A binder for this site on the Streptomyces STAS domain-containing protein had to satisfy nonpolar and charged side chains at once. The surface was mostly helical, with leucine, valine, isoleucine and alanine interspersed among acids and arginines. Covering the nonpolar groups meant approaching charges that needed either a partner or continued access to water. All structures and binding effects described here are model predictions, and experiments might show something different.

Target sequence: MITMDVQCSGGSVLAKVSGNLDDEAGAALQRALEGVTGFERDLMVDLHGMVSMDADGLLHLLDLHRRAEGLGLRVLAIGWQPQPQRLMAEVAGIPGPGSAVGERYALAGFRRLIEERAQRARDRADFAAGWLPRA

Starting nanobody sequence: QVQLVESGGGLVQAGGSLRLSCAASGSIFGIYIMGWYRQAPGKQRELVATIVSNGYTEYADSVKGRFTISRDNAKNTVYLQMNSLKPEDTAVYYCRHIIIIPDDYEQYWGQGTQVTVSS

The two are predicted to dock like this:
């Protein structure tokens, strides 16, 4: 079960997330965006209470970031707990918890790395299908 | 298109072992997360184990130390080795593949295989 408290102040939306980030989290995470009027600049996601995350939760968090950016918000995630940060880092292809790089990545950094790796894999598949790049 | 076929389920006595297999057809490229889920009658589906394309694994607390997820890349097959089985492990077990693509993802589920643990 996930719970979320949302507050708006000074052009920021603060979403405080608690519990286990899993398949049921999608609707709760999207509630952070329901009150956005277009005057906000930031969405801060406080993850101090998010003690676990599975693959579904990871996808929902990436989706939240993508949708918030589409609304013009800069997304900042703080308070990563060990297991959720470890899973995100492993999917992003960087060293896991205990690495200075992995521990410092913001949600935007994780998403960018994941999407770059997914694009490279797509490009390799297109190359293997017989299309060769020209210099 | 990826298709997933589970096998290896069956009836086993408590304390016994089973090895589930999930064979994937088709080409899998990119970042993927593979996992085993289970659903007992009248209960919600729960995650059992995951393995990320780089080899990283995680387990539900209820199976930690007894179950091992592994992968054979040459066969496009994911395994769940289940040891020290208990009656509460009785469920239909499903494998799932999530393939992360730019701006989206694809997911595939197997048909499920029954595991029954008798006391």
């Amino acid at each position: 079960m996930i719970t979320m408290d949302v507050q708006c102040s000074g052009g920021s939306v603060l979403a405080k997330v608690s519990g286990n980030l899993d398949d049921e989290a999608g609707a709760a995470l999207q509630r952070a965006l329901e009150g956005v009027t277009g005057f906000e600049r930031d969405l801060m996601v406080d993850l101090h209470g998010m003690v676990s995350m599975d693959a579904d939760g990871l996808l929902h968090l990436l989706d939240l970031h993508r949708r918030a950016e589409g609304l013009g918000l800069r997304v900042l995630a703080i308070g990563w707990q060990p297991q959720p940060q470890r899973l995100m880092a492993e999917v992003a292809g960087i060293p896991g918890p205990g690495s200075a790089v992995g521990e410092r990545y913001a949600l935007a950094g994780f998403r960018r790395l994941i999407e770059e790796r997914a694009q490279r894999a797509r490009d390799r598949a297109d190359f293997a299908a017989g299309w060769l790049p020209r210099a | 298109q990826v298709q997933l076929v589970e096998s290896g389920g069956g009836l086993v006595q408590a304390g016994g072992s089973l090895r589930l297999s999930c064979a994937a057809s088709g080409s899998i490229f990119g970042i993927y997360i593979m996992g085993w889920y289970r659903q007992a009658p009248g209960k919600q589906r729960e995650l059992v184990a995951t393995i990320v394309s780089n080899g990283y694994t995680e387990y539900a607390d209820s199976v930690k130390g007894r179950f091992t997820i592994s992968r054979d890349n040459a066969k496009n097959t994911v395994y769940l080795q289940m040891n020290s089985l208990k009656p509460e492990d009785t469920a239909v077990y499903y494998c799932r593949h999530i393939i992360i693509i730019p701006d989206d993802y694809e997911q595939y589920w197997g048909q499920g295989t029954q595991v029954t643990v008798s006391s």

Numbering is sequential along each chain and follows no antibody scheme. In the starting design, CDR1 reached the target's C-terminal helical region and also touched A55 and V91. CDR2 lay along the target helix running from Q83 to V91, while CDR3 engaged target D56, L59 and the stretch from I114 to Q119. Each variant was built on the working design, meaning the best one so far, and compared with it.

## Variant 1: V52T+I100L

V52T+I100L was predicted to destabilize the complex greatly. Binder V52 in CDR2 had rested against target V91, and I100 in CDR3 against target I114. The variant could not be placed reliably on the target, so its new contacts were unknown. Threonine added polarity at a nonpolar contact and leucine moved a branch point, but this pair alone could not show which mattered. Neither was kept.

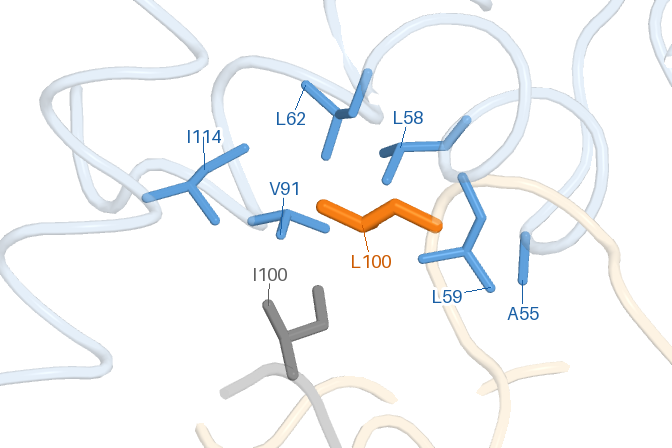
I100L laid onto the earlier design's pose near target L58, L59, V91 and I114, with the old side chain gray, the new one orange and target residues blue. The close-ups each come from a single predicted structure, whose polar contacts are dashed; the discussion ignores those that don't recur across predictions.

## Variant 2: I99L

For binding to the target, I99L was computed to be strongly unfavorable. Binder I99 in CDR3 had made no consistent contact with the target, yet leucine left the model without a dependable binding mode. The contacts did not explain this. Possibly the β-branched isoleucine helped shape the loop that presented I98 and I100. I99 stayed.

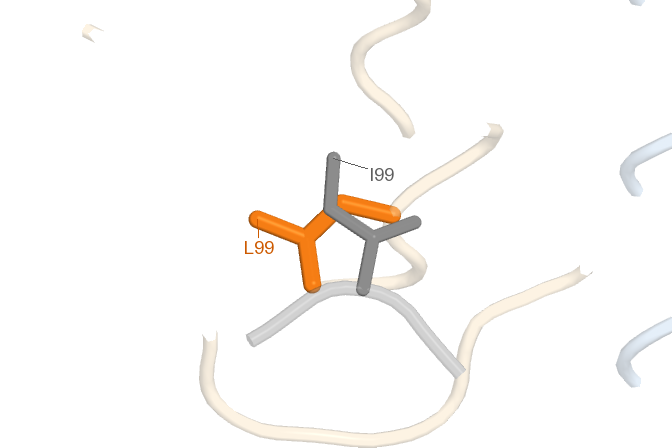
I99L, with no target residue close enough to be drawn.

## Variant 3: Y105V

It would seem that Y105V left predicted affinity much lower. Binder Y105 in CDR3 had lain against target L59, and no reliable complex emerged with valine. Valine is nonpolar but short, so the likely problem was too little reach to cover that leucine. Tyrosine was retained.

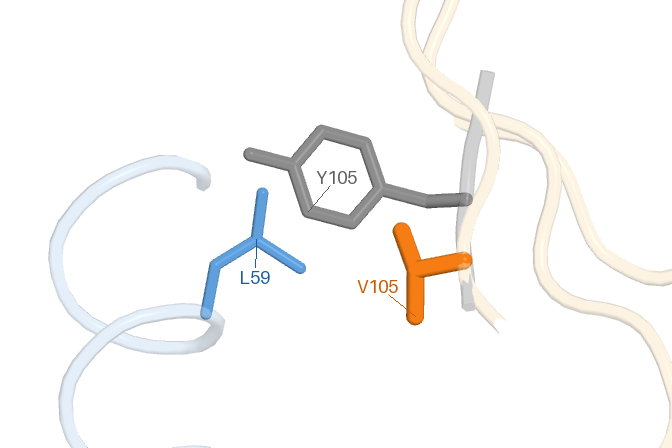
Y105V beside target L59.

## Variant 4: Y56V

The modelled outcome of Y56V was a far less stable complex. The ring of binder Y56 in CDR2 had spread across target R86, L87 and E90, while the valine variant had no trustworthy placement. A flat aromatic ring can cover both a leucine and the aliphatic stems of charged residues, a surface that valine was probably too small to span. The replacement was dropped.

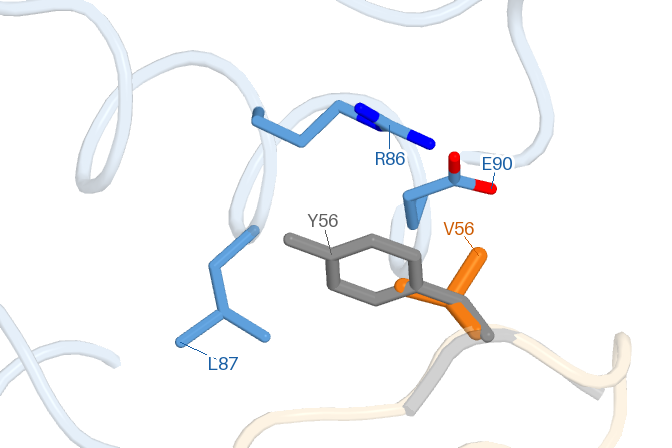
Y56V laid onto the earlier design's pose beside target R86, L87 and E90.

## Variant 5: V52T

V52T on its own was predicted to be highly unfavorable. The position of the nanobody again became uncertain. Threonine is close to valine in shape, which suggested that a hydroxyl was poorly tolerated where binder V52 had met target V91. This replacement was enough to account for the loss in variant 1, leaving the effect of I100L unresolved. V52 remained.

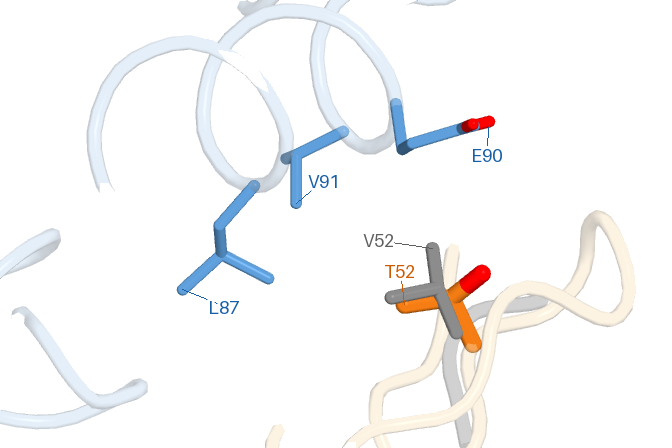
V52T laid onto the earlier design's pose near target L87, E90 and V91.

## Variant 6: P102L

P102L appeared to leave computed affinity much lower. Binder P102 in CDR3 had sat against target A118 and Q119, whereas leucine lay against E115. Proline restricts the backbone, so its removal may have loosened the loop as well as putting a nonpolar group beside an acid. Proline was kept.

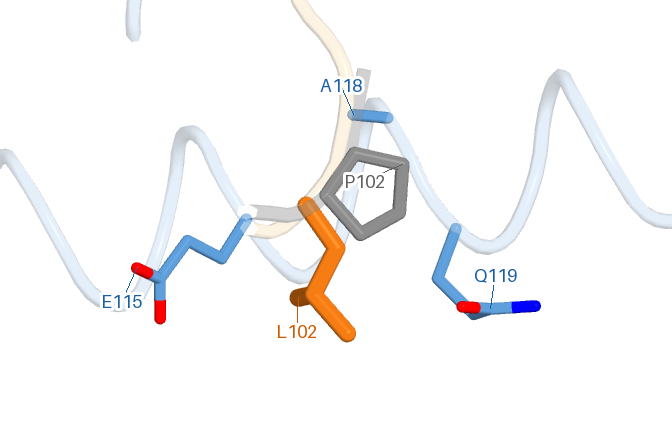
P102L near target E115, A118 and Q119.

## Variant 7: E58Q

E58Q was predicted to stabilize the complex. Binder E58 in CDR2 had touched and hydrogen-bonded to target Q83. Glutamine instead hydrogen-bonded to the backbone of target M53, in a loop, and binder I33 lost its contact with target V91.

The amide can donate a hydrogen bond to a backbone carbonyl, which a carboxylate cannot. Removing a negative charge near target D54 may also have helped. E58Q entered the working design.

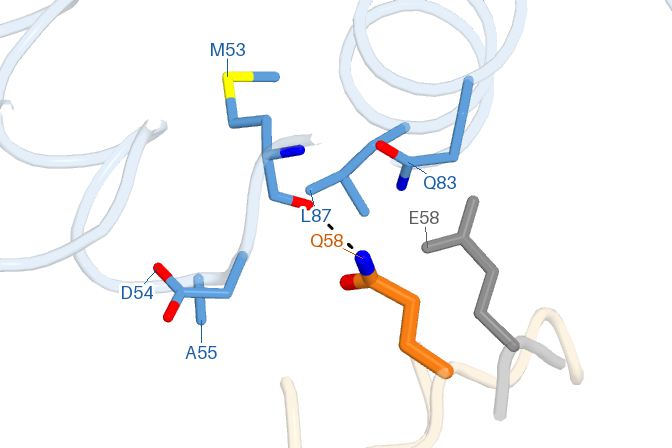
E58Q among target M53, D54, A55, Q83 and L87.

## Variant 8: R96H

Against this target, R96H was modelled as strongly unfavorable. Binder R96, at the base of CDR3, had formed a salt bridge with target D56, and histidine gave no credible docked arrangement. Histidine is shorter and mostly uncharged at neutral pH, so it probably supplied neither the reach nor the charge that the aspartate needed. Arginine stayed.

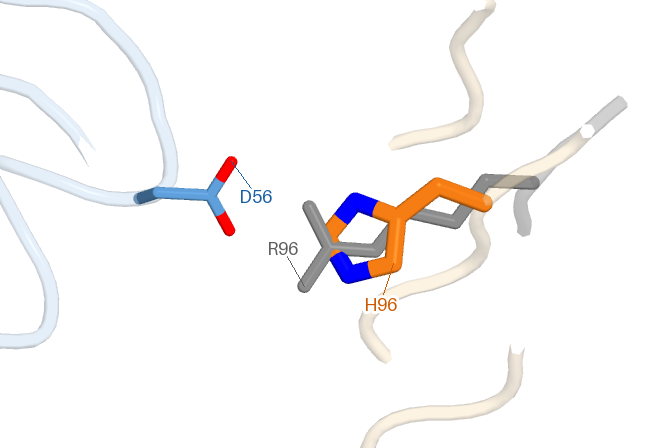
R96H beside target D56.

## Variant 9: I33S

It would seem that I33S cut predicted affinity sharply. In the working design, binder I33 in CDR1 rested on target A55. With serine, the model could not settle on a complex. A small polar side chain would presumably have left the alanine's methyl group poorly covered. I33 was retained.

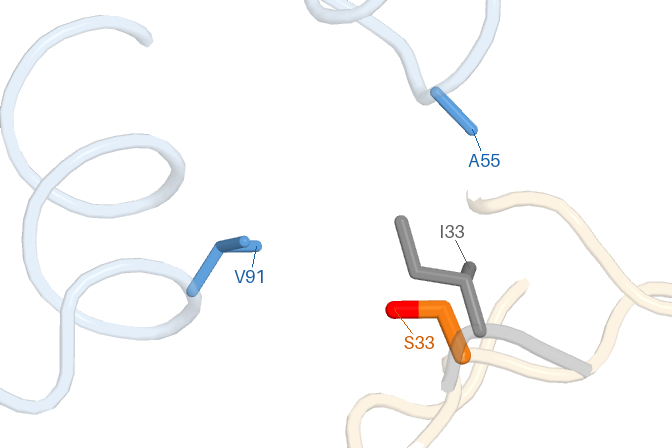
I33S laid onto the earlier design's pose near target A55 and V91.

## Variant 10: I98T+I100M

The computed outcome of I98T+I100M was a large loss of stability. In CDR3, T98 still touched target L59, as isoleucine had. Binder I100 had by now only grazed target V91, I114 and A118, and methionine made firmer contact with I114. Binder F29 gained contact with target R122, and framework Y37 met and hydrogen-bonded to target D56, while binder P102 lost target A118.

These additions did not rescue the variant. A hydroxyl beside target L59 or the flexibility of methionine could have been costly, but the effects were not separated. Both replacements were discarded.

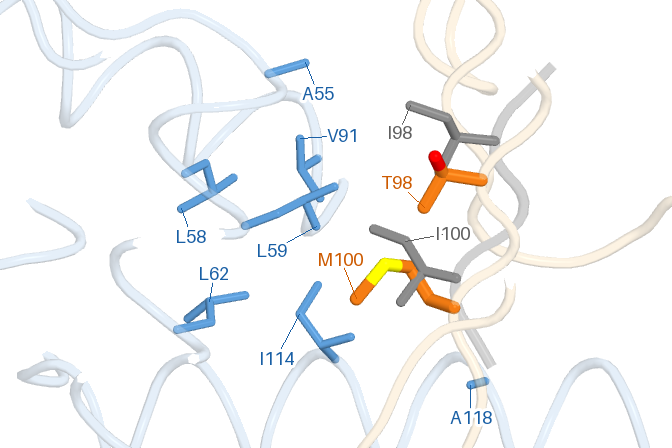
I98T+I100M near target L58, L59, V91, I114 and A118.

## Variant 11: Y56I

Y56I was predicted to be very unfavorable for binding. Isoleucine kept contact with target R86 and E90 but lost L87, which the tyrosine had covered. In the framework, binder Y37 gained a hydrogen bond to target D56 and L47 touched target D54, without making up the difference. Taken with Y56V, this suggested that a branched aliphatic group could not substitute for the broad ring. Y56 stayed.

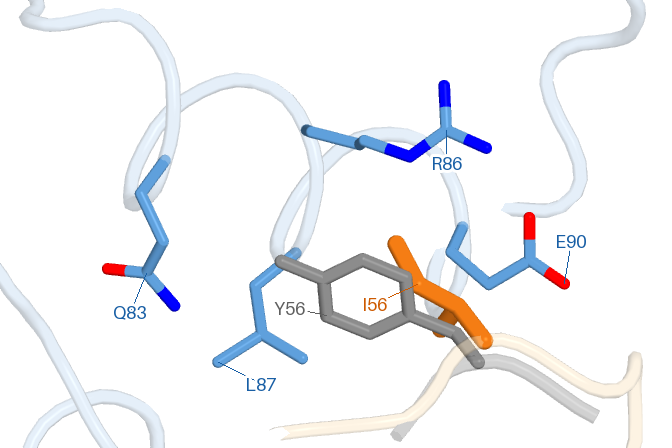
Y56I beside target Q83, R86, L87 and E90.

## Variant 12: I100F+D104G

I100F+D104G appeared to leave modelled affinity higher. Where isoleucine had made only glancing contacts, binder F100 nestled against target L58, L59, V91 and I114. Binder D104 had lacked a stable partner, and glycine merely brushed target R66.

Elsewhere, binder F29 reached target A121, I33 regained target V91, and Y105 hydrogen-bonded to target D63. Binder I31 lost a contact with target A118, and binder D103 no longer sat close to the like-charged target E115.

The phenyl ring plausibly filled a nonpolar hollow, while glycine removed a charge and may have let CDR3 relax. Neither replacement was tested alone, so the credit belonged to the pair. Both joined E58Q in the working design.

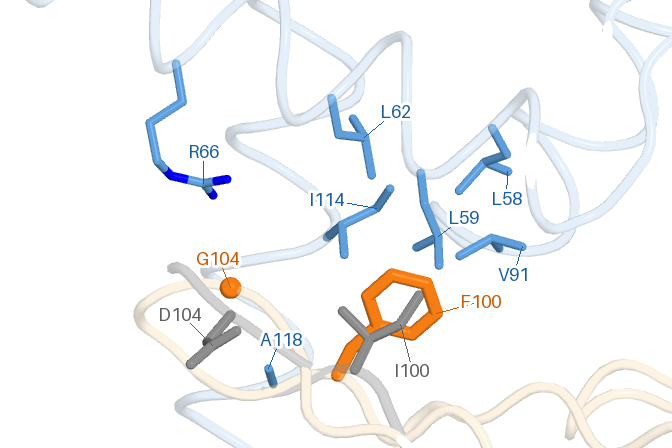
I100F+D104G with target L58, L59, L62, R66, V91, I114 and A118.

## Variant 13: Y56R+G104Y

Y56R+G104Y was predicted to destabilize the complex severely. Binder R56 touched target E90 but gave up R86 and L87, while Y104 leaned on target R66. CDR2 also lost the hydrogen bonds from N54 to the target E90 side chain and from Q58 to the M53 backbone, and V52 shifted from target V91 to E90. Binder I31 gained target I114, but D103 was again near target E115.

The disruption in CDR2 fitted the earlier results of removing Y56, although G104Y may have contributed by crowding or stiffening CDR3. Neither was carried forward.

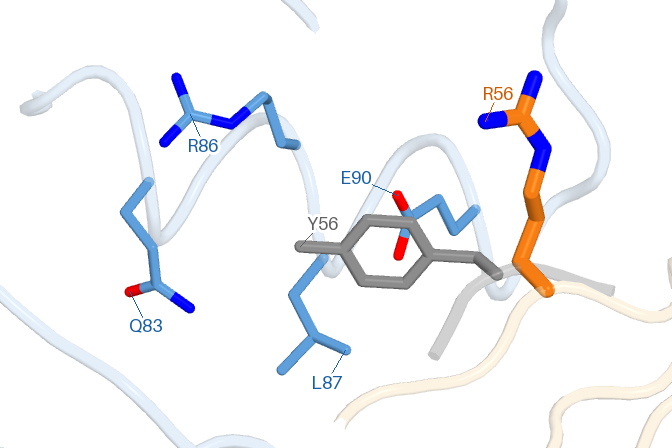
Y56R beside target Q83, R86, L87 and E90.

## Variant 14: N54S+I101L

N54S+I101L had essentially no computed effect on binding. Binder N54 in CDR2 had hydrogen-bonded to both the backbone and side chain of target E90, and serine kept only the side-chain bond. In CDR3, L101 skimmed target A118 and R122 as isoleucine had, and also brushed E115.

Binder I31 gained target A118, V52 gained E90 and Y56 hydrogen-bonded to Q83, while F29 lost A121. A small neutral donor seemed adequate beside target E90, though offsetting effects could not be excluded. The working design was unchanged.

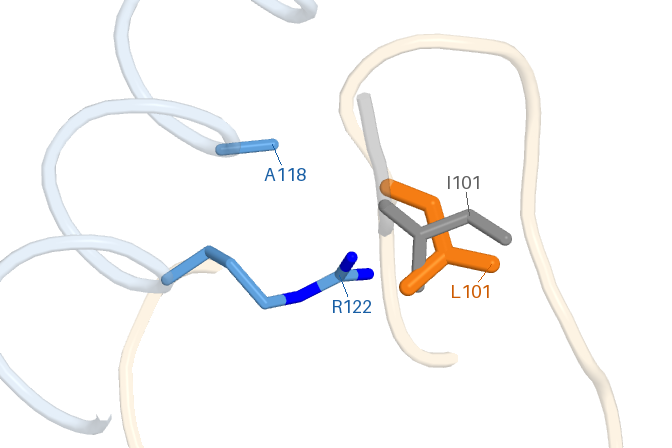
I101L near target A118 and R122.

## Variant 15: D103G

It would seem that D103G left predicted affinity about where it was. Binder D103 had no persistent target contact in the working design, and glycine only grazed target E115. With the aspartate already clear of that glutamate, there was presumably little repulsion left to relieve. D103G was not adopted.

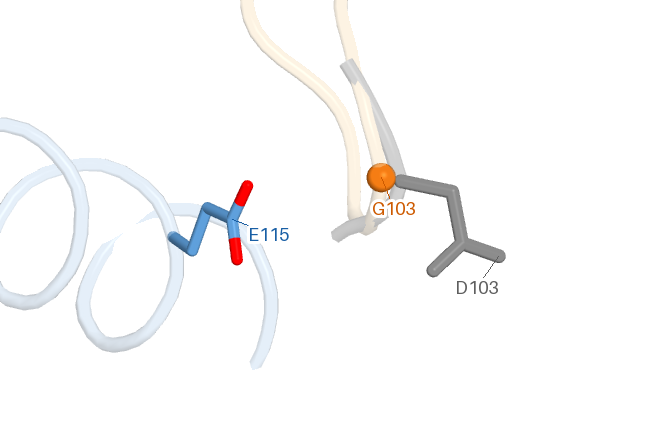
D103G near target E115.

## Variant 16: D103E+Y105R

In the model, D103E+Y105R left the stability of the complex roughly unchanged. Binder E103 formed a salt bridge with target R122. R105 preserved the tyrosine's contact with target L59 and replaced its hydrogen bond to D63 with a salt bridge, but came close to the positive R66. Binder Y37 touched and hydrogen-bonded to target D56, while F100 lost target L58.

Repulsion, lost packing and the cost of stripping water from charges may have cancelled the new ion pairs. Unlike valine, arginine apparently had the length to cover target L59. The pair was not kept.

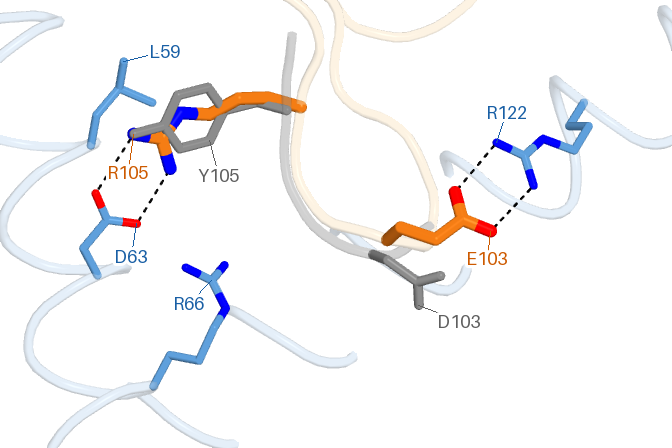
D103E+Y105R with target L59, D63, R66 and R122.

## Variant 17: N54D+Y105S

N54D+Y105S was predicted to be unfavorable, though less so than the steep losses seen earlier. Binder D54 lost the asparagine's hydrogen bonds and set a negative charge beside target E90. S105 retained only a faint contact with target L59 and none with D63. Binder Y37 and Y56 gained hydrogen bonds to target D56 and Q83 respectively, while F29 lost target A121.

Charge repulsion and a shortened side chain were both plausible causes, and their shares were unknown. Neither replacement was retained.

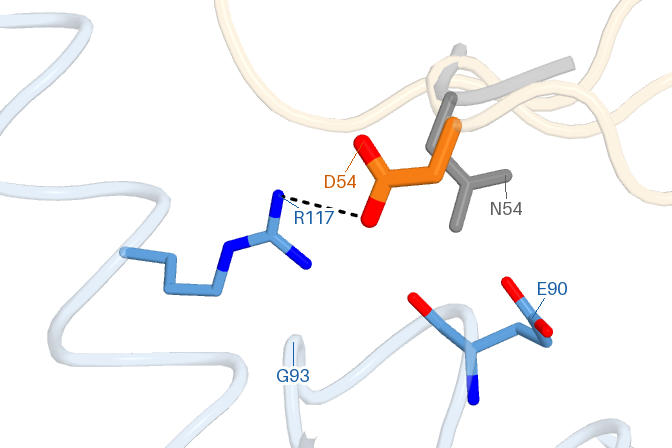
N54D near target E90, G93 and R117.

## The final design

The best design overall carried E58Q+I100F+D104G. It was predicted to bind far better than the starting nanobody, and its interface was modelled with confidence.

Final sequence: QVQLVESGGGLVQAGGSLRLSCAASGSIFGIYIMGWYRQAPGKQRELVATIVSNGYTQYADSVKGRFTISRDNAKNTVYLQMNSLKPEDTAVYYCRHIIFIPDGYEQYWGQGTQVTVSS

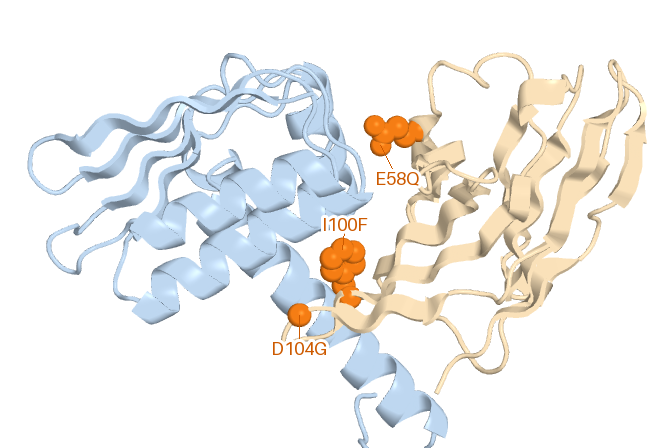
The whole final complex, with the target pale blue, the binder pale orange and side chains that differ from the start shown as orange spheres.

## What the target wanted from a binder

The predictions favored close nonpolar coverage of target A55, L58, L59, V91 and I114. The binder supplied it through I33, V52, I98 and the aromatic F100, the last introduced together with G104. They also favored a broad ring at binder position 56 across target R86, L87 and E90, and a long side chain at 105 able to cover target L59 and reach D63.

The preferred polar partners were binder R96 for target D56, a neutral amide at 58 for the target M53 backbone, and a neutral donor at 54 for target E90. Binder I99 and P102 were best preserved, possibly for loop shape, whereas positions 101 and 103 looked more tolerant.

The predictions argued against polar replacements at binder positions 33 and 52, aliphatic substitutes for Y56 and short side chains at 105. An acid beside target E90 also looked risky, though it was tested only in a pair. Added salt bridges or framework hydrogen bonds brought no predicted gain in variants that also gave up existing packing.